Substitutions in an antibody Fv designed against the cyclin crs1

The target was the cyclin N-terminal domain of meiosis-specific cyclin crs1 from Schizosaccharomyces pombe: IIEQEKKGLTKISPSILNQNIAYKEKRQQLFSVLYEETVGYVSMDTLCIAISLLDRCFTVKPTIPTTSFKIYAIGCLFIAFKLTSDYSVAKKSFCENLAPSLSTKNLEKYEKIVLALLNFDIY

The starting Fv, numbered sequentially along each chain, was: VH: EVQLVQSGAEVKKPGSSVKVSCKASGGFFNVLAISWVRQAPGQGLEWMGVIRPVLDIINYAQKFQGRVTITADESTSTAYMELSSLRSEDTAVYYCARLSLLWEEFDYWGQGTLVTVSS VL: NFMLTQPHSVSESPGKTVTISCTRSSGSITSSPVQWYQQRPGSAPTTVIYENTQRFSGVPDRFSGSIDSSSNSASLTISGLKTEDEADYYCQSYDSSTGSEVFGGGTKLTVL

The predicted pose of the binder on its target:
């Protein structure tokens, strides 16, 4: 996993990651938390999509503040989960298992923030 | 619905041990970061320890180090807390609670298990 | 390796506003997110506020959380106080130096 993660990280320009020092420093811990919370429930493909979307957010907007990292992370995960699951079941399952603290309205808001930032280019 | 269901109340003698179970049901609770928190009558909440089975991490509050053992059985989605060398001051309601690693908060709580230690 | 200190009790009349403080003894209050839990008699705690200021799903917007770095404290504010808000309230934060979760001593809110 570490060897594959290291190879994956080399595809991302060091200058892009350096544009947000806090993200560069916290990225691995954030990914580790996302993995630990989703293993056995969310496929590795889904997690990889979420990670890719999150990296793109910081590429497009390197000024994302530290206080928003979790918002962008959960938004990217929700988008990835919907892309890989039955939409009608996905929302309920996601809310109950991965985001019980969030209202449905806030989760949809976070999704919209990510989609708007990426100009709806998520494939 | 996602629930944490704990084993029933127990009455124990000083010097004995108690083992409380906490079963996750509903949803996809296959990965459990479970903390144990107790509350003596009329007192506040006291954190005892946590188990994170995916990374095989177990951490105990120093006060309970050496007396508490926290385990999990992933095949049954059940966590356990065993407290040994019981004393009357161990009389309390024992809660399990799921730790959200992303938000660093306890988002689901069990109903509590009353353990009474008396002669 | 820090403590969270709360007032033992607070009381206020229905319709008024109450603020419950949570002061961290060492290190910065901003080092880890602060959560707030409500516990009614005979019941398990339930989350009211997480991540310093975020309301748990279903919690009325009259509950709010805040952080004051200058006093090294967090606060839970309940406006439009209702008799159903009568409960014990606990703040909680993570201590990375010991790997422990820290709860405040709890505050008994009485609505008179």
């Amino acid at each position: 996993i570490i060897e594959q993660e290291k190879k994956g990280l080399t595809k991302i320009s060091p200058s892009i990651l350096n544009q947000n020092i806090a993200y560069k420093e916290k990225r691995q811990q954030l990914f580790s938390v996302l993995y630990e919370e989703t293993v056995g429930y969310v496929s590795m493909d889904t997690l990889c999509i979420a990670i890719s979307l999150l990296d793109r957010c910081f590429t497009v907007k390197p000024t994302i503040p530290t206080t928003s990292f979790k918002i962008y992370a959960i938004g990217c995960l929700f988008i990835a989960f919907k892309l890989t699951s039955d939409y009608s079941v996905a929302k309920k399952s996601f809310c109950e298992n991965l985001a019980p603290s969030l209202s449905t309205k806030n989760l949809e808001k976070y999704e919209k923030i990510v989609l708007a930032l990426l100009n709806f280019d998520i494939y | 619905e996602v629930q944490l269901v704990q084993s029933g109340a127990e009455v124990k003698k000083p010097g004995s041990s108690v083992k409380v179970s906490c079963k996750a049901s509903g949803g996809f609770f296959n990965v459990l970061a479970i903390s144990w928190v107790r509350q003596a009558p009329g007192q506040g909440l006291e954190w005892m320890g946590v188990i994170r089975p995916v990374l095989d991490i177990i951490n105990y509050a120093q006060k309970f180090q050496g007396r508490v053992t926290i385990t999990a059985d992933e095949s049954t989605s059940t966590a356990y807390m065993e407290l040994s060398s019981l004393r009357s001051e161990d009389t309390a309601v024992y809660y399990c609670a799921r730790l959200s690693l992303l938000w660093e908060e306890f988002d689901y709580w069990g109903q509590g298990t009353l353990v009474t230690v008396s002669s | 390796n820090f403590m969270l200190t709360q007032p033992h009790s607070v009381s206020e009349s229905p319709g008024k506003t109450v603020t419950i403080s949570c002061t961290r003894s060492s290190g910065s209050i901003t080092s880890s997110p602060v959560q707030w839990y409500q516990q009614r008699p005979g019941s398990a705690p339930t989350t009211v506020i997480y991540e310093n200021t975020q309301r748990f799903s279903g919690v009325p917007d009259r509950f709010s959380g805040s952080i004051d770095s200058s006093s090294n404290s967090a606060s839970l504010t309940i406006s439009g106080l209702k008799t159903e808000d009568e409960a014990d309230y606990y703040c909680q934060s993570y201590d990375s130096s010991t790997g422990s979760e820290v709860f405040g001593g709890g505050t008994k809110l009485t609505v008179l």

All structures and effects reported here were predicted rather than measured, and real binding may differ.

The first mutant, light-chain Q54M in CDR-L2, improved predicted binding and was carried forward. The glutamine had only grazed target Y110, whereas the methionine lightly touched both Y110 and L102 of the target. Light-chain Y50 also gained a hydrogen bond to the backbone of target S101. A less polar side chain may have better suited this leucine and tyrosine surface.

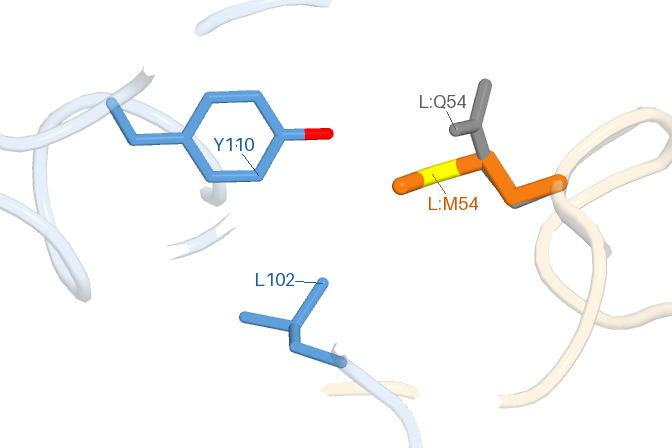
Light-chain Q54M with target L102 and Y110, showing the old side chain in gray, the new one in orange and target residues in blue. Here and below, any dashes link polar atoms that lie close in one sampled model; the text goes by what most predictions agree on, which may be fewer bonds.

Heavy-chain F29W+L102K+W103H with light-chain E51D greatly reduced predicted binding. In CDR-H3, L102 and W103 had both rested against target K70, which also formed a salt bridge with light-chain E51. The mutant could not be placed reliably on the target. A lysine facing target V33, I74 and the positively charged K70 was a plausible cause, although no substitution was isolated.

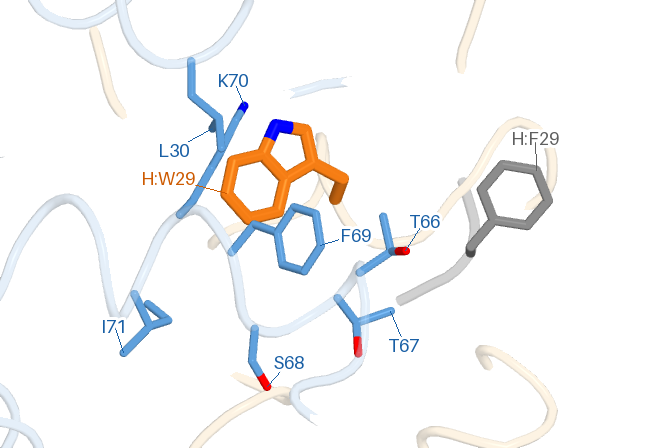
Heavy-chain F29W, with the old binder overlaid on the new pose, and target L30 and T66 to I71.

Predicted binding improved with heavy-chain V31S+P53T+L55R+L102F, which became the best design so far. In CDR-H3, F102 kept the leucine's contacts with target V33, K70 and I74, extended to L30, L34 and A73, and added a backbone hydrogen bond to E37. In CDR-H2, where L55 had simply rested against target E36, R55 added a salt bridge to it and hydrogen bonds to target S32. Heavy-chain S31 hydrogen-bonded to the E36 backbone, while heavy-chain T53 made no lasting contact. Either fuller nonpolar packing or polar pairing around E36 could have contributed.

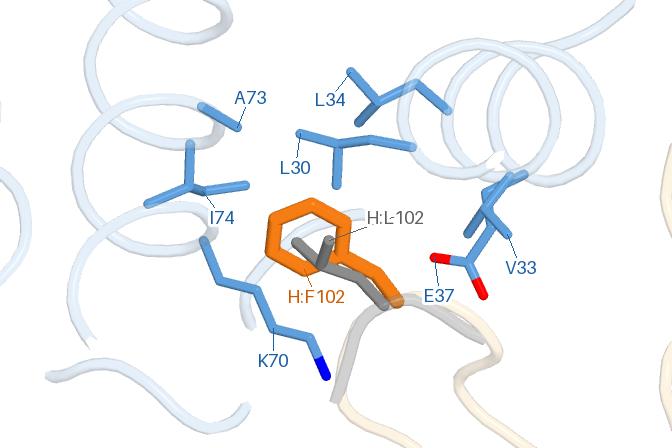
Heavy-chain L102F among target L30, V33, L34, E37, K70, A73 and I74.

Heavy-chain L99N+D107L+Y108F, all in CDR-H3, was expected to hurt binding severely. Previously, L99 had brushed target E37, D107 and Y108 had lain against target P100, and Y108 had hydrogen-bonded to the backbone of target E96. No dependable pose emerged. Removal of the tyrosine hydroxyl may have mattered, as may the altered polarity at the base of the loop.

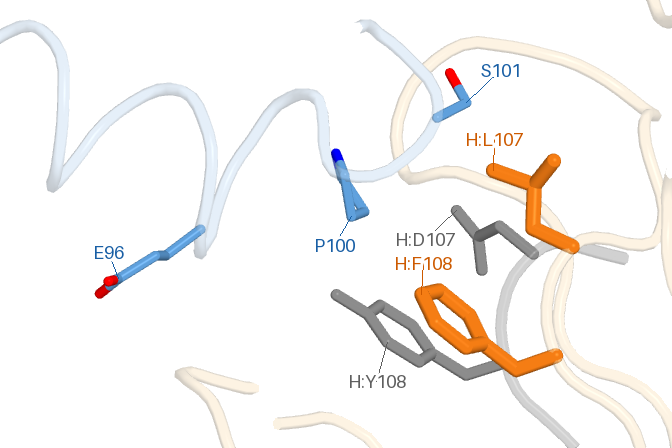
Heavy-chain D107L+Y108F with target E96, P100 and S101.

Combining heavy-chain E104G+E105L with light-chain G99Q improved predicted binding, and all three substitutions were kept. The contacts did not explain the gain. Heavy-chain G104 gave up a salt bridge to target K70, heavy-chain L105 only skimmed target S101 as the glutamate had, and light-chain Q99 made no steady contact. Heavy-chain F28 and F102 also lost their packing against target L98 and V33, respectively. The salt bridge was evidently dispensable in this setting.

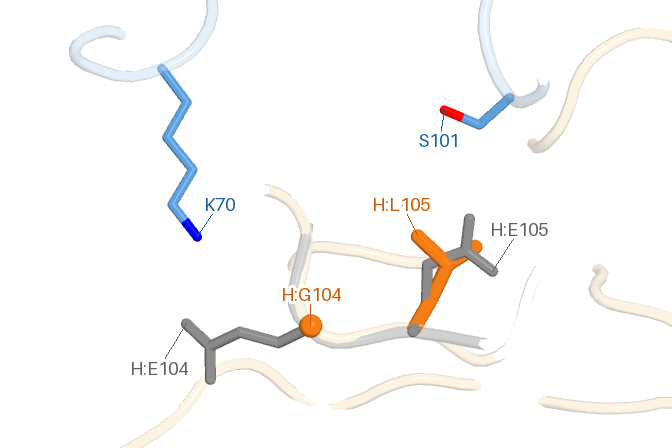
Heavy-chain E104G+E105L with target K70 and S101.

For heavy-chain R52N+R98N+W103V with light-chain F56T, predicted binding was sharply reduced. Heavy-chain R52 had formed a salt bridge with target E36, and heavy-chain R98 had hydrogen-bonded to the backbone of target N97. The tryptophan had covered target K70, I74 and L102, and the phenylalanine had met target S101. The new pose was uncertain, but shortening all these side chains together probably removed too much of the interface.

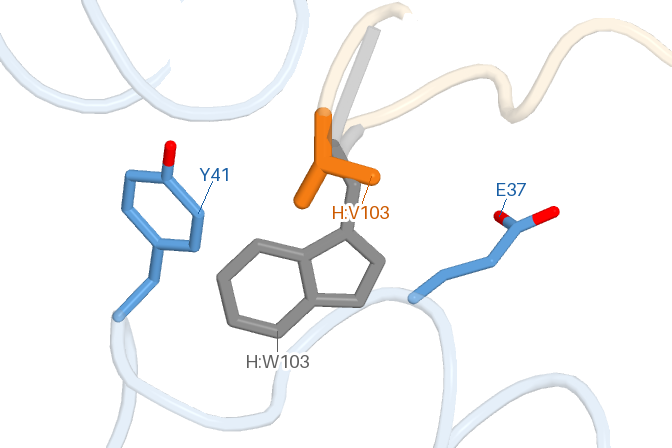
Heavy-chain W103V, with the old binder overlaid on the new pose, and target E37 and Y41.

Heavy-chain F102L+W103F with light-chain Q99G left predicted binding essentially unchanged and was not adopted. The leucine lost target L30, L34 and A73 but picked up V33, and it retained the packing against K70 and I74 and the backbone hydrogen bonds. Heavy-chain F103 packed only against target K70, and light-chain position 99 remained out of steady contact. Smaller hydrophobic residues thus appeared acceptable in this part of CDR-H3.

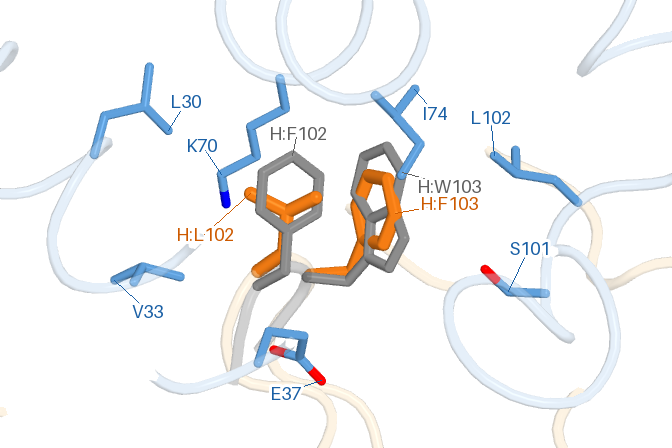
Heavy-chain F102L+W103F with target L30, V33, E37, K70, I74, S101 and L102.

Heavy-chain R55L+F102L with light-chain F56Y also made little difference to predicted binding, and the best design so far was retained. Heavy-chain L55 still touched target E36 but lacked the salt bridge and the hydrogen bonds to target S32. The leucine in CDR-H3 contacted target L34, K70 and I74, while light-chain Y56 reached target P100 as well as S101. Unless the tyrosine compensated, heavy-chain R55 and F102 mattered less than their extensive contacts suggested.

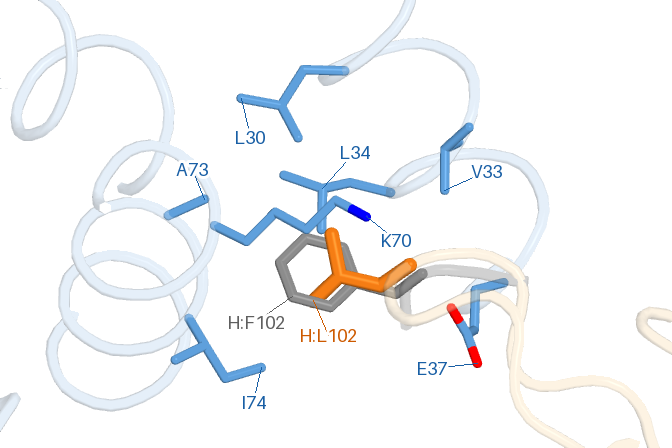
Heavy-chain F102L among target L30, V33, L34, E37, K70, A73 and I74.

With heavy-chain N30F in CDR-H1, predicted binding was about the same, and the substitution was not kept. The ring added target V39 to the existing contact with G40. Heavy-chain S31 gained a hydrogen bond to the backbone of target E37, while heavy-chain F102 lost its own bond to that residue, so the changes may have offset one another.

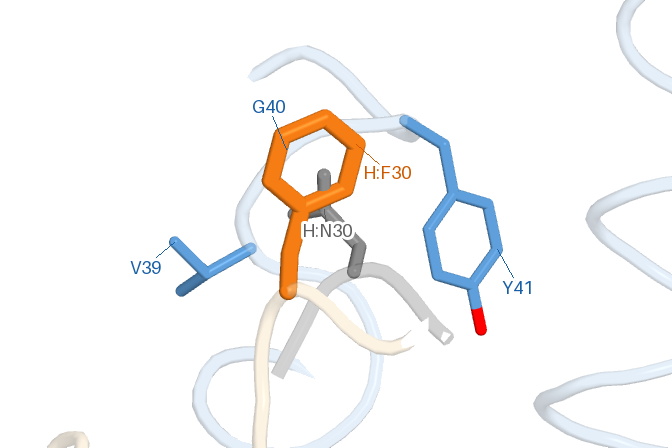
Heavy-chain N30F with target V39, G40 and Y41.

Heavy-chain F29R+R55N+R98N+F102D caused a large reduction in predicted binding. Heavy-chain F29 had made no steady contact, but the two replaced arginines had engaged target S32, E36 and N97, and F102 had occupied a largely nonpolar site between target helices. The mutant had no well-defined pose. Burying an aspartate there, near target E37, would probably be costly, although losing the arginines may also have contributed.

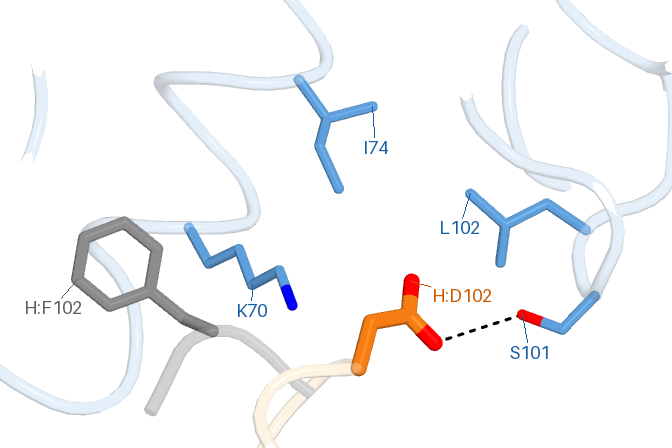
Heavy-chain F102D, with the old binder overlaid on the new pose, and target K70, I74, S101 and L102.

The heavy-chain mutant R55L+I58T+F102I+L105I was expected to hurt binding. Heavy-chain I102 contacted target V33, K70 and I74 but lost L30, L34, A73 and the backbone hydrogen bond to E37. Heavy-chain L55 again lacked the arginine's polar contacts, while the other substitutions changed little directly. Because R55L had been tolerated alongside a leucine at heavy-chain position 102, the beta-branched isoleucine may have fitted less well, though it was not tested alone.

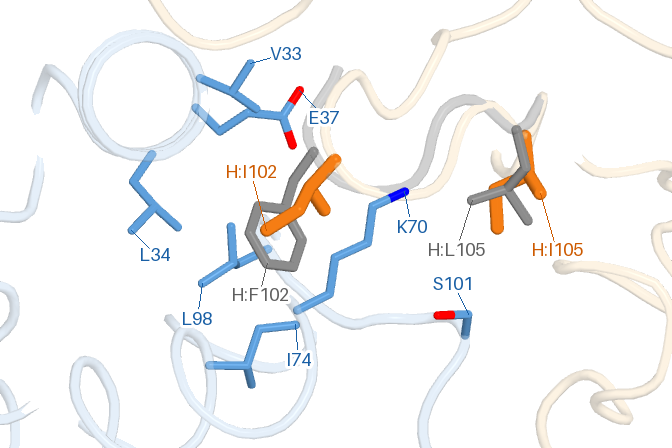
Heavy-chain F102I+L105I with target V33, L34, E37, K70, I74, L98 and S101.

On its own, heavy-chain F102W reduced predicted binding. The tryptophan kept every contact of the phenylalanine and added target V33. However, neighboring heavy-chain W103 lost contact with target L102, and heavy-chain N30 with target G40. The larger ring may have exceeded the available space and shifted the surrounding loops.

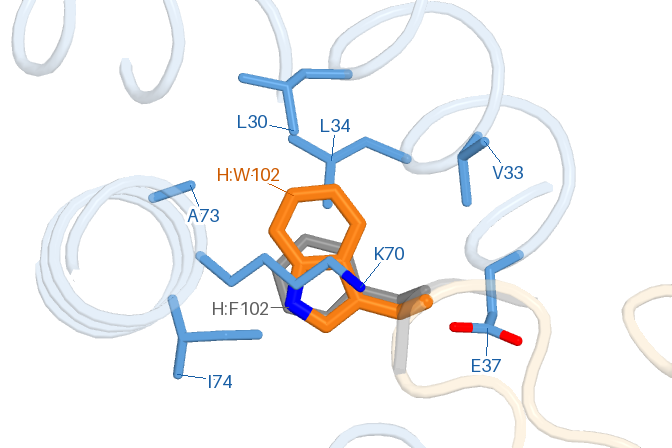
Heavy-chain F102W among target L30, V33, L34, E37, K70, A73 and I74.

Predicted binding was effectively unchanged by heavy-chain I57T+I58T with light-chain F56Y+Q99K, and this mutant was set aside. Of these positions, only light-chain 56 made steady contact, with the tyrosine again adding target P100 to S101. Contacts shifted elsewhere, including the loss of heavy-chain V54 packing against target V39, without an apparent net effect.

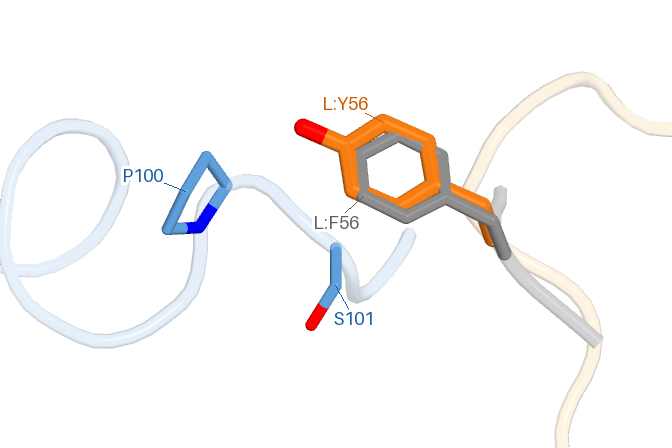
Light-chain F56Y with target P100 and S101.

The framework substitution light-chain Y50L was expected neither to help nor to hurt appreciably, and it was not carried forward. Leucine preserved the packing against target S101 but could not form the tyrosine's hydrogen bond to it, which suggested that this bond contributed little.

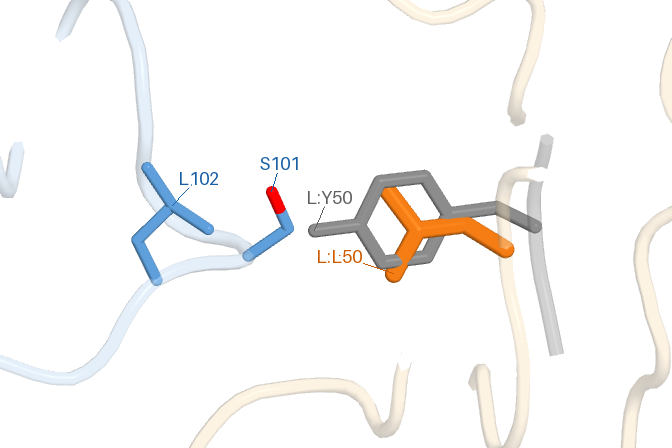
Light-chain Y50L with target S101 and L102.

Heavy-chain W103E greatly reduced predicted binding. The tryptophan's packing against target K70, I74 and L102 gave way to contacts with target A99 and S101, including hydrogen bonds to S101, and a backbone hydrogen bond to K70. Light-chain S57 lost its hold on target S101 and L102, and heavy-chain Y108 lost its hydrogen bond to target E96. The new polar contacts apparently could not replace an aromatic surface, and the glutamate formed no salt bridge with K70.

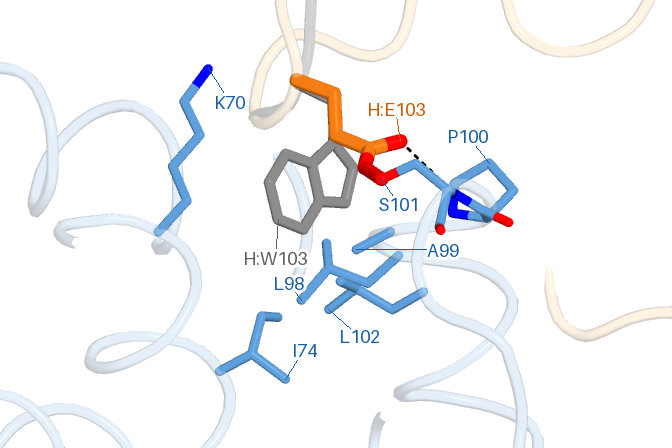
Heavy-chain W103E with target K70, I74 and L98 to L102.

The best design overall carried heavy-chain V31S+P53T+L55R+L102F+E104G+E105L and light-chain Q54M+G99Q. Its predicted binding was greatly improved over the start, and its interface was modelled with confidence. Its sequence was: VH: EVQLVQSGAEVKKPGSSVKVSCKASGGFFNSLAISWVRQAPGQGLEWMGVIRTVRDIINYAQKFQGRVTITADESTSTAYMELSSLRSEDTAVYYCARLSLFWGLFDYWGQGTLVTVSS VL: NFMLTQPHSVSESPGKTVTISCTRSSGSITSSPVQWYQQRPGSAPTTVIYENTMRFSGVPDRFSGSIDSSSNSASLTISGLKTEDEADYYCQSYDSSTQSEVFGGGTKLTVL

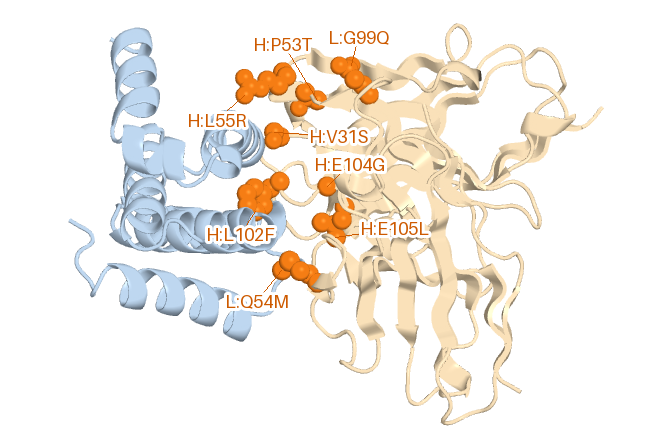
The whole final complex, with the target in pale blue, the binder in pale orange and side chains that differ from the start as orange spheres.

Taken together, the predictions favored a hydrophobic pair in CDR-H3 set against target K70 and I74. Heavy-chain position 102 accepted phenylalanine or leucine, with its backbone hydrogen-bonded to target E37 and K70. Tryptophan was less favorable there, and mutants containing isoleucine or, especially, a charged residue fared worse, though always alongside other substitutions. Heavy-chain position 103 suited tryptophan and appeared to tolerate phenylalanine, while glutamate there was the clearest single substitution to avoid.

Around this pair, the favored designs kept heavy-chain R52 against target E36, heavy-chain R98, D107 and Y108 along target E96 to P100, and light-chain E51 against target K70. These were replaced only in groups, so their individual roles remained unresolved, but every such group greatly reduced predicted binding. Methionine was favored over glutamine at light-chain position 54. There was more latitude at heavy-chain positions 30 and 55 and light-chain position 50, and between phenylalanine and tyrosine at light-chain position 56, where extra contacts did not reliably improve predicted binding.